# Designing a minibinder for a bacterial dockerin domain-containing protein

The target is a dockerin domain-containing protein from bacteria.

Target sequence: MTRIMRTGDRLVVYNAENEAVNLYYVILFGDVNGDGRINSYDMTITARHIIKENLISGIEFLAADVDKSGKLNSMDMTMIARHILKEQLLPQ

Starting binder sequence: DQRNLQLLQNGLKKVEARDGPDSKRARRAKAMAELQKLVNQYEERPSKKVQKKVLRVEKRLLAVQAEIDADN

The two are predicted to dock like this:
């Protein structure tokens, strides 16, 4: 069974001695709440950040910053929305 | 910039043509376009009045999303 990758999943790399040597976090751009789906919930979380109702940070911020500008603004909402509407899919 | 709202309105028209103007997906697209409009307004001129409107439209959008989720 193939597991759906989600924002916040961890990838640990081990050497031949079974020692952890690297840790990576998965970011699925547009998957802000980390459930592996890009839908209206992600758009609203981004909107709440912009209107200062609930600020996000860390990996959620990175997933919401879909144009990779370093800022969360209405363009990120638009890109998430267009993905949901199948007008233009978000690049990963 | 109002260009991003126009992009969503274009998407709404396509959803209405594909699924019908009264479909759950069309109602979601309408709520998404309204949400975008209000957030654009907030960015231009922050206010608690617009903030409250955003939260009301968000409620409507998430209710429709839940309906769509229930259909699988």
């Amino acid at each position: 069974m193939t597991r759906i990758m989600r924002t916040g999943d961890r990838l640990v790399v081990y050497n031949a001695e079974n020692e952890a040597v690297n840790l990576y976090y998965v970011i699925l751009f547009g998957d802000v709440n980390g459930d592996g789906r890009i839908n209206s919930y992600d758009m609203t979380i981004t909107a709440r950040h912009i209107i200062k109702e609930n600020l996000i940070s860390g990996i959620e911020f990175l997933a919401a910053d879909v144009d990779k500008s370093g800022k969360l603004n209405s363009m990120d909402m638009t890109m998430i929305a267009r993905h949901i509407l199948k007008e233009q899919l978000l690049p990963q | 910039d109002q260009r991003n709202l126009q992009l969503l309105q274009n998407g709404l028209k396509k959803v209405e043509a594909r699924d019908g103007p009264d479909s759950k997906r069309a109602r979601r697209a309408k709520a998404m376009a309204e949400l975008q409009k209000l957030v654009n307004q907030y960015e231009e001129r922050p206010s608690k009045k617009v903030q409250k409107k955003v939260l009301r439209v968000e409620k409507r959008l998430l209710a429709v999303q839940a309906e769509i989720d229930a259909d699988n």

Binding was never measured; every structure and effect here is a computer prediction.

## Design 1

Problem: How does the starting binder, the first reference, respond to glutamine in place of Glu16 and isoleucine in place of Val54?

Solution: The predicted effect is strongly negative. Position 16, in helix 1, makes no lasting contact either way. In helix 3, Ile54 meets target Ile51 as valine did, but the binder's Gln51 stops packing there, perhaps crowded by the larger neighbour.

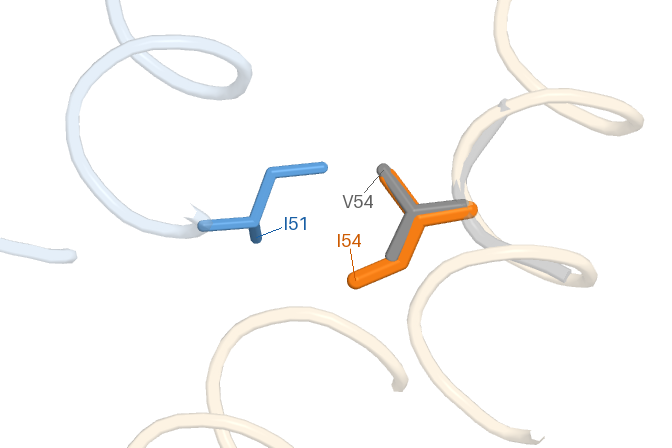
Isoleucine (orange) in place of Val54 (gray), with target Ile51 (blue). Here and below, any dashes link polar atoms that lie close in one sampled model; a bond that most other predictions lack is treated as absent in the text.

## Design 2

Problem: What follows from leucine in place of Met32 and proline in place of Glu43, both in helix 2?

Solution: The predicted effect is negative. Leu32 retains most of methionine's hydrophobic contacts but misses target Ala81. Proline gives up glutamate's hydrogen bonds to target Ser74 and may distort the helix. Either substitution could be responsible.

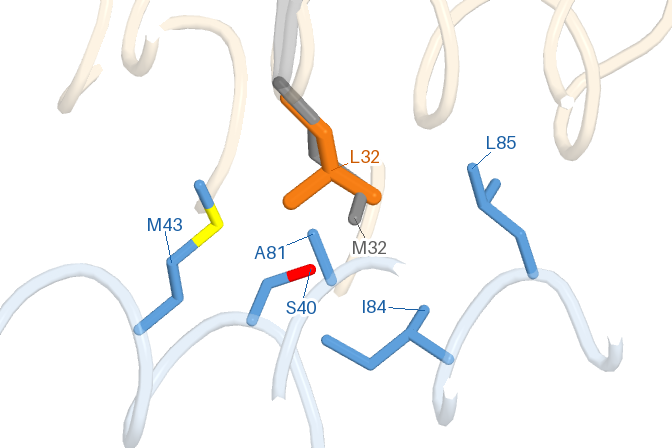
Leucine in place of Met32, with target Met43, Ala81, Ile84 and Leu85.

## Design 3

Problem: What about isoleucine in place of Val39 (helix 2) and aspartate in place of Leu62 (helix 3)?

Solution: The predicted effect is positive, and this design becomes the reference. Ile39 keeps valine's contacts with target Ile50 and Met77 and also reaches Ala47 and Ser74. Leu62 only packed against the target, whereas Asp62 hydrogen-bonds to Thr44 and forms a salt bridge with Arg48. Fuller packing and charge pairing may both help.

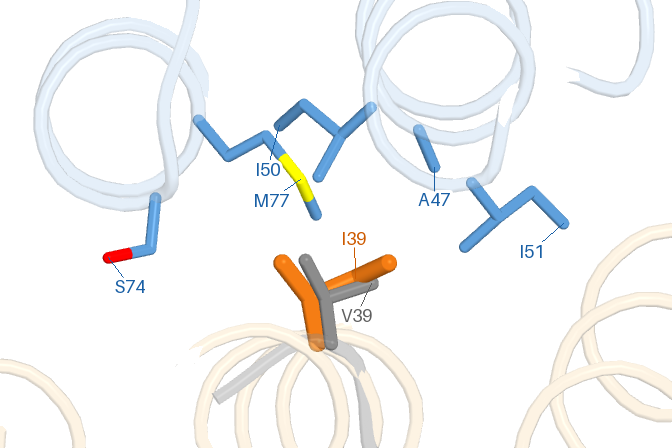
Isoleucine in place of Val39, with target Ala47, Ile50, Ser74 and Met77.

## Design 4

Problem: How does the binder fare with leucine in place of Arg28 (helix 2) and glutamate in place of Asp62?

Solution: The predicted effect is strongly negative, and no reliable complex emerges. In the reference, Arg28 rests against target Ser40, a polar neighbour that leucine may suit less well. Glutamate preserves the charge at 62, though on a longer side chain.

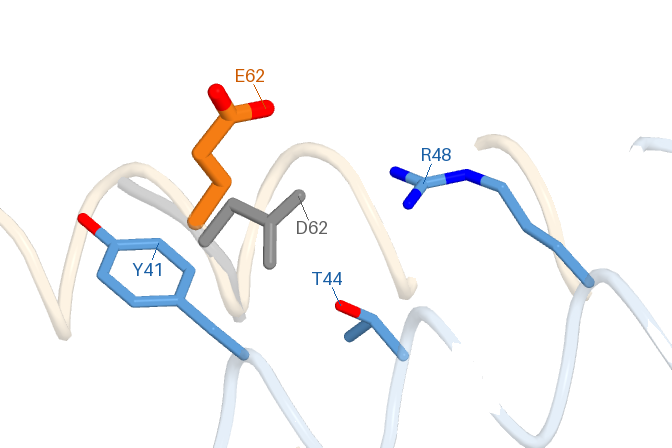
Glutamate in place of Asp62, overlaid on the reference pose, with target Tyr41, Thr44 and Arg48.

## Design 5

Problem: What comes of arginine in place of Gly11, valine in place of Ala29 and glutamate in place of Gln65?

Solution: Here the predicted effect is strongly negative, with the binder's placement uncertain. Gly11 (helix 1) and Ala29 (helix 2) only graze target Leu85, and larger residues may not fit. Gln65 (helix 3) hydrogen-bonds to target Ser40, and glutamate lacks its amide donor.

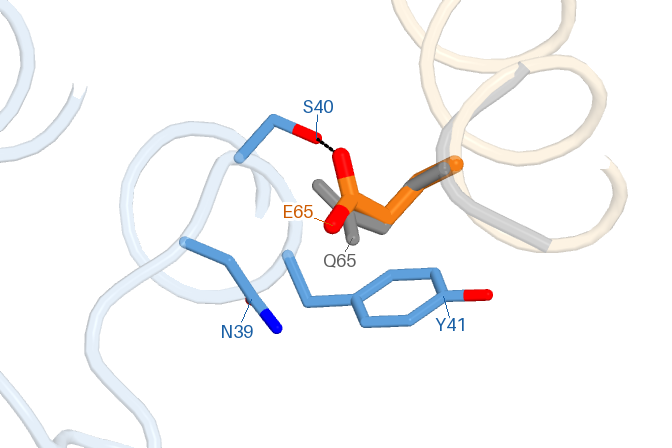
Glutamate in place of Gln65, with target Asn39, Ser40 and Tyr41.

## Design 6

Problem: What happens with threonine in place of Met32 and asparagine in place of Gln36, both in helix 2?

Solution: A strongly negative effect is predicted, without a trustworthy binding arrangement. Met32 ordinarily spans a hydrophobic patch including target Met43, Ile84 and Leu85, while Gln36 hydrogen-bonds to target Ser74 and Thr78. Both replacements plausibly fall short of these partners.

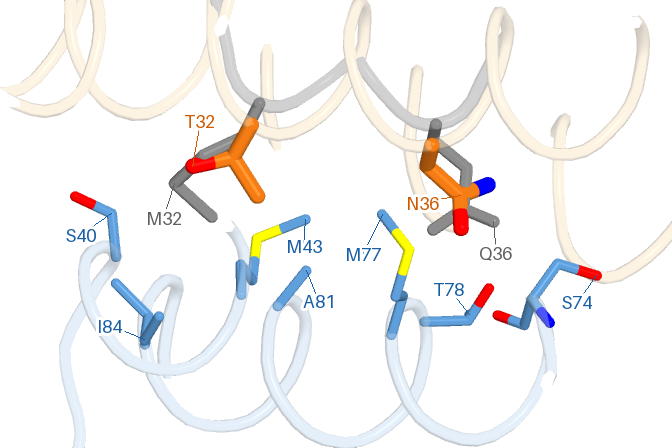
Threonine in place of Met32 and asparagine in place of Gln36, overlaid on the reference pose, with target Met43, Ser74, Thr78 and Ile84.

## Design 7

Problem: What do glutamate in place of Gln36 and alanine in place of Leu61 do?

Solution: Their predicted effect is strongly negative. Glu36 still bonds to target Thr78's side chain but loses the bonds to the Ser74 and Thr78 backbone, probably because it cannot donate hydrogen bonds. In helix 3, Ala61 hardly reaches target Ser40 and Thr44, which leucine covered.

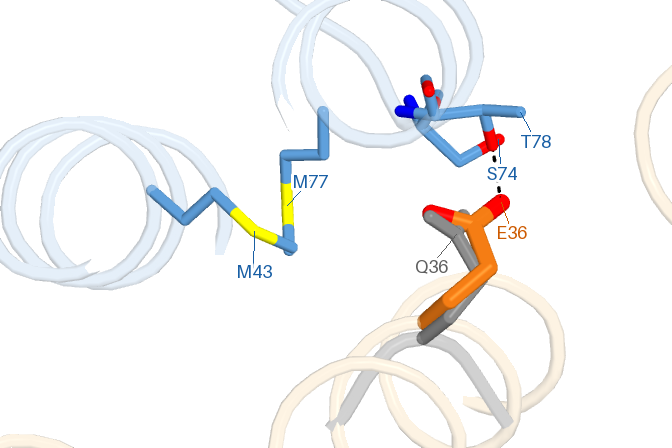
Glutamate in place of Gln36, with target Ser74, Met77 and Thr78.

## Design 8

Problem: How does helix 1's glutamate in place of Gln2 combine with arginine in place of Gly11 and valine in place of Ala29?

Solution: The predicted effect is strongly negative, and the binder finds no convincing position. Gln2 has no persistent target contact. Suspicion therefore falls on the pair shared with design 5, which adds bulk near target Leu85 and Glu87.

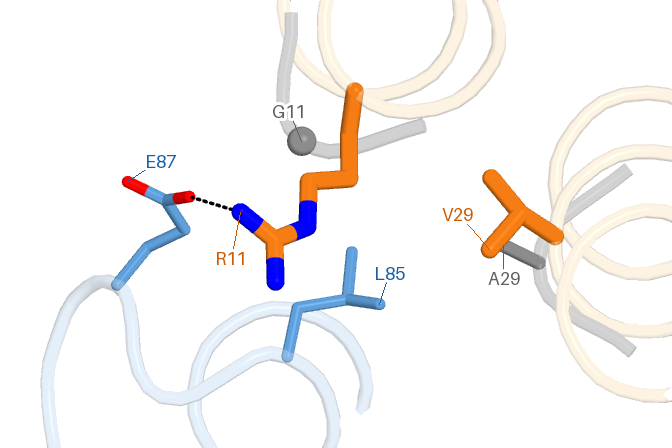
Arginine in place of Gly11 and valine in place of Ala29, with target Leu85 and Glu87.

## Design 9

Problem: What results from isoleucine in place of Leu7, valine in place of Glu43 and tryptophan in place of Leu61?

Solution: The prediction is a strongly negative effect, with no dependable complex. Isoleucine is a mild change where helix 1 meets target Arg82. Valine, however, cannot reproduce glutamate's bonds to target Ser74, and tryptophan may be too bulky beside target Ser40 and Thr44.

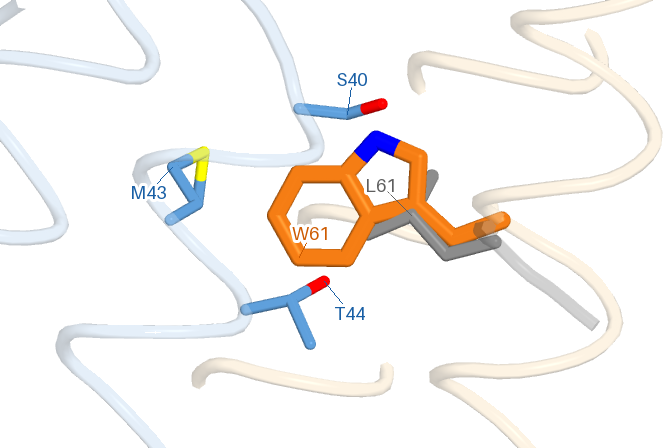
Tryptophan in place of Leu61, with target Ser40, Met43 and Thr44.

## Design 10

Problem: What about tyrosine in place of Arg28, tyrosine in place of Leu55 and glycine in place of Glu58?

Solution: The predicted effect is strongly negative, leaving the binding geometry unresolved. Rings replace side chains that met target Ser40 (Arg28) and Ile51 and Glu53 (Leu55). Glycine removes a salt bridge to target Arg48 and may loosen helix 3. These influences cannot be separated.

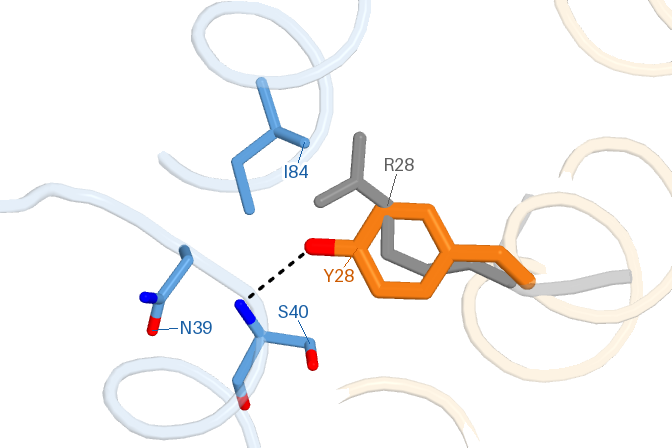
Tyrosine in place of Arg28, with target Asn39, Ser40 and Ile84.

## Design 11

Problem: How do threonine in place of Ile39, glutamate in place of Asp62 and arginine in place of Gln65 perform?

Solution: Together their predicted effect is strongly negative, and the model cannot place the binder reliably. Threonine brings a hydroxyl to the hydrophobic site by target Ile50 and Met77. Arginine may disrupt glutamine's bonds to target Ser40, while Glu62 stays acidic.

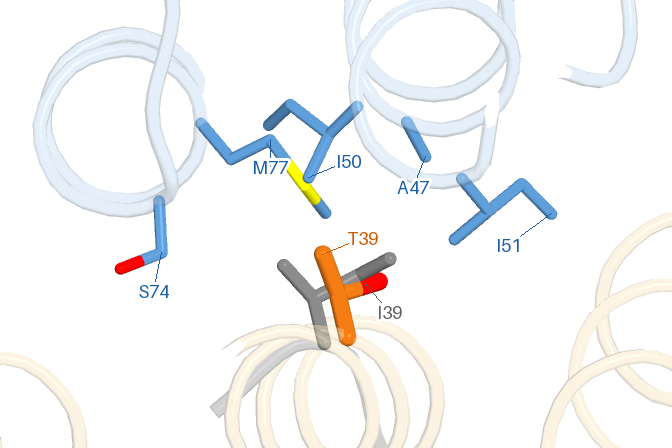
Threonine in place of Ile39, with target Ala47, Ile50 and Met77.

## Design 12

Problem: What follows from isoleucine in place of Leu7, threonine in place of Val57 and alanine in place of Glu58?

Solution: The predicted effect is strongly positive, making this the new reference. Ile7 still meets target Arg82, which gains a hydrogen bond from the binder's Asn4. Position 57, in helix 3, stays off the target. Ala58 keeps its contact with target Thr44 but surrenders the Arg48 salt bridge. Alanine may steady the helix while Asp62 pairs with Arg48, but the contacts alone do not explain the gain.

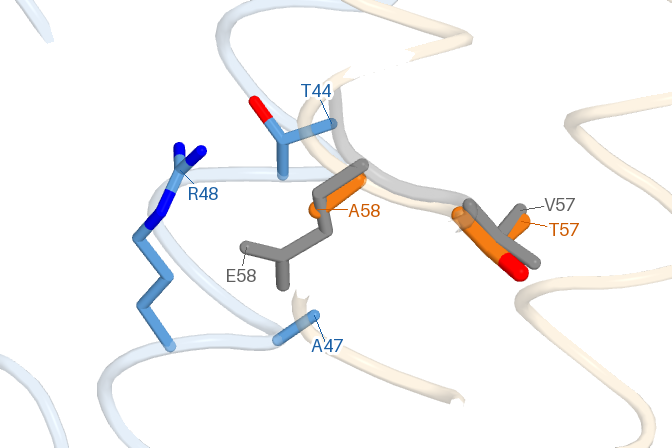
Threonine in place of Val57 and alanine in place of Glu58, with target Thr44, Ala47 and Arg48.

## Design 13

Problem: What do tyrosine in place of Ile7 and tyrosine in place of Ala58 bring?

Solution: A negative effect is predicted. Tyr7 still packs against target Arg82, but the binder's Asn4 loses its bond there. Tyr58 touches target Arg48 as well as Thr44, so extra contact does not ensure improvement.

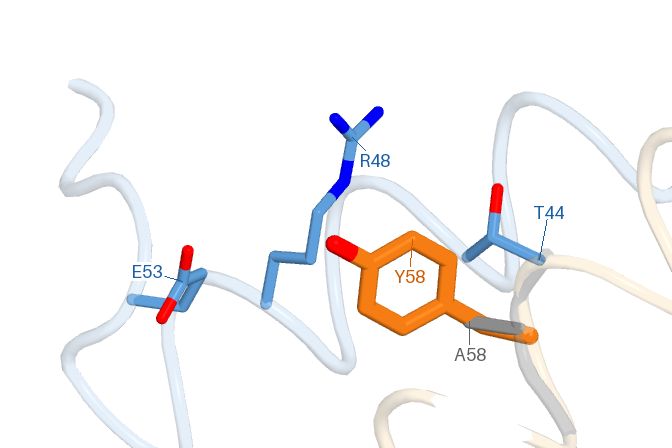
Tyrosine in place of Ala58, with target Thr44, Arg48 and Glu53.

## Design 14

Problem: How does helix 3 take valine in place of Leu55, valine in place of Ala58 and lysine in place of Leu61?

Solution: The predicted effect is strongly negative, with no credible docked arrangement. Valine favors helices less than either original residue and may shorten position 55's reach toward target Ile51. Lysine brings charge where leucine covered target Ser40 and Thr44.

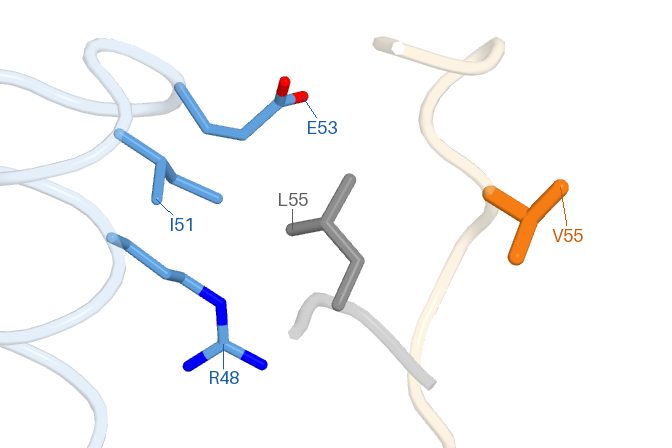
Valine in place of Leu55, overlaid on the reference pose, with target Arg48, Ile51 and Glu53.

## Design 15

Problem: What happens with serine in place of the terminal Asp1 and glutamate in place of Asp62?

Solution: The predicted effect is about neutral, so the reference stands. Asp1 only brushed target Ser74, and serine makes no lasting contact. Glu62 reproduces aspartate's interactions with target Tyr41, Thr44 and Arg48. This suggests that the accompanying substitutions drove the losses in designs 4 and 11, although their reference differed.

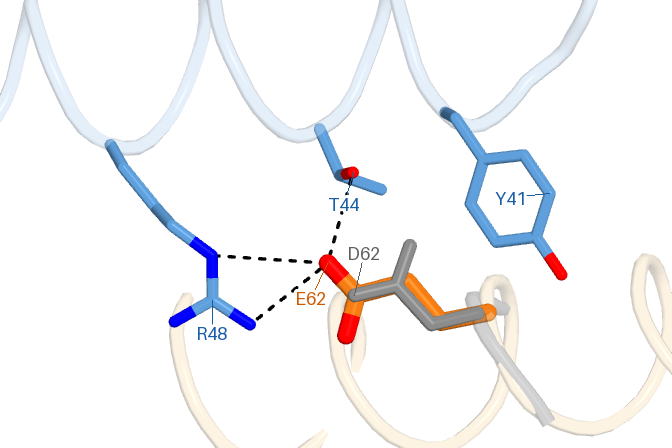
Glutamate in place of Asp62, with target Tyr41, Thr44 and Arg48.

## Design 16

Problem: What comes of phenylalanine in place of Leu55 and phenylalanine in place of Ala66, both in helix 3?

Solution: The predicted effect is negligible, and neither is carried forward. Phe55 keeps contact with target Glu53 but loses Ile51. Position 66 bonds to target Tyr41 through its own backbone, which probably makes its side chain less important.

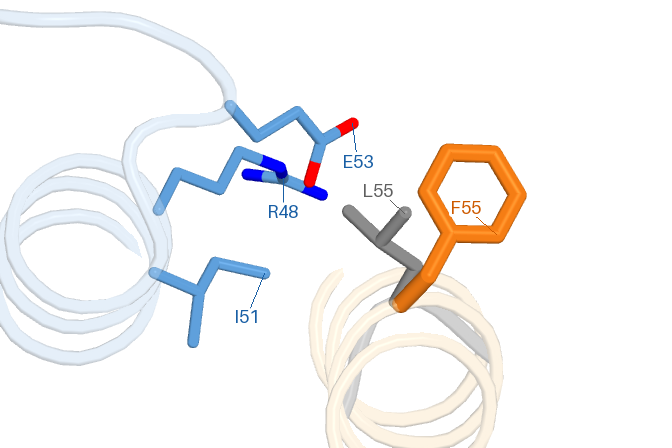
Phenylalanine in place of Leu55, with target Arg48, Ile51 and Glu53.

## Design 17

Problem: What about aspartate in place of Gln36 and phenylalanine in place of Asp62?

Solution: The predicted effect is strongly negative. The shorter Asp36 still bonds to target Thr78 but loses Met77 and the Ser74 backbone. Phe62 retains contact with target Tyr41 but cannot form the Thr44 hydrogen bond or Arg48 salt bridge. Both losses probably matter.

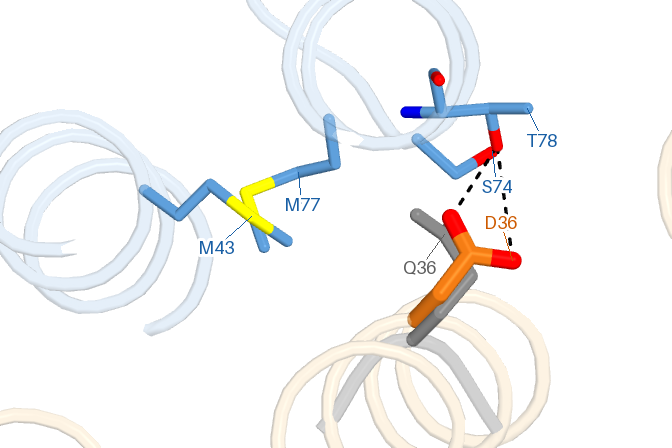
Aspartate in place of Gln36, with target Ser74, Met77 and Thr78.

## What this target wants

Design 12 is best overall, predicted to be far better than the start. It carries Ile39 and Asp62 from design 3, plus Ile7, Thr57 and Ala58.

Final binder sequence: DQRNLQILQNGLKKVEARDGPDSKRARRAKAMAELQKLINQYEERPSKKVQKKVLRTAKRLDAVQAEIDADN

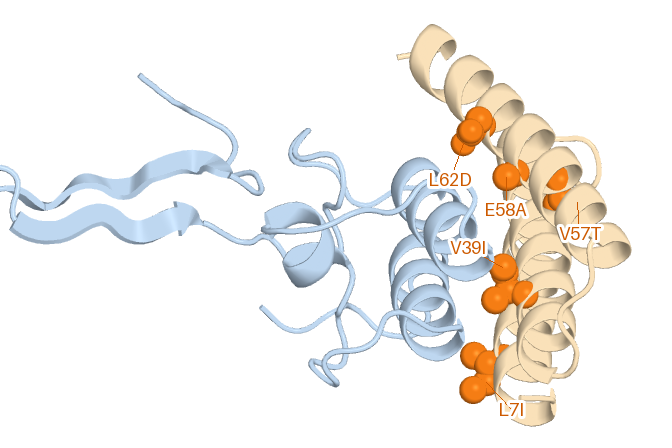
The final complex, with the target pale blue, the binder pale orange and side chains differing from the start as orange spheres.

Substitutions always came in groups, so preferences at single positions are inferences. In binder helix 2, the predictions favor hydrophobic Met32 and Ile39 against the target's nonpolar surface around Met43, Ile50, Met77 and Ile84. Alongside them, Gln36 and Glu43 supply hydrogen bonds in the target's Ser74 to Thr78 region.

In helix 3, they favor a small Ala58 and a medium-sized hydrophobic Leu61 over target Thr44, an acid at 62 for target Arg48, and Gln65's amide for target Ser40. Binder positions 1, 55 and 66 appear to tolerate some change.

The predictions argue against enlarging binder positions 11 and 29 together, shortening or charging Gln36, putting threonine at 32 or 39, and removing the hydrogen-bonding side chains at 43, 62 and 65.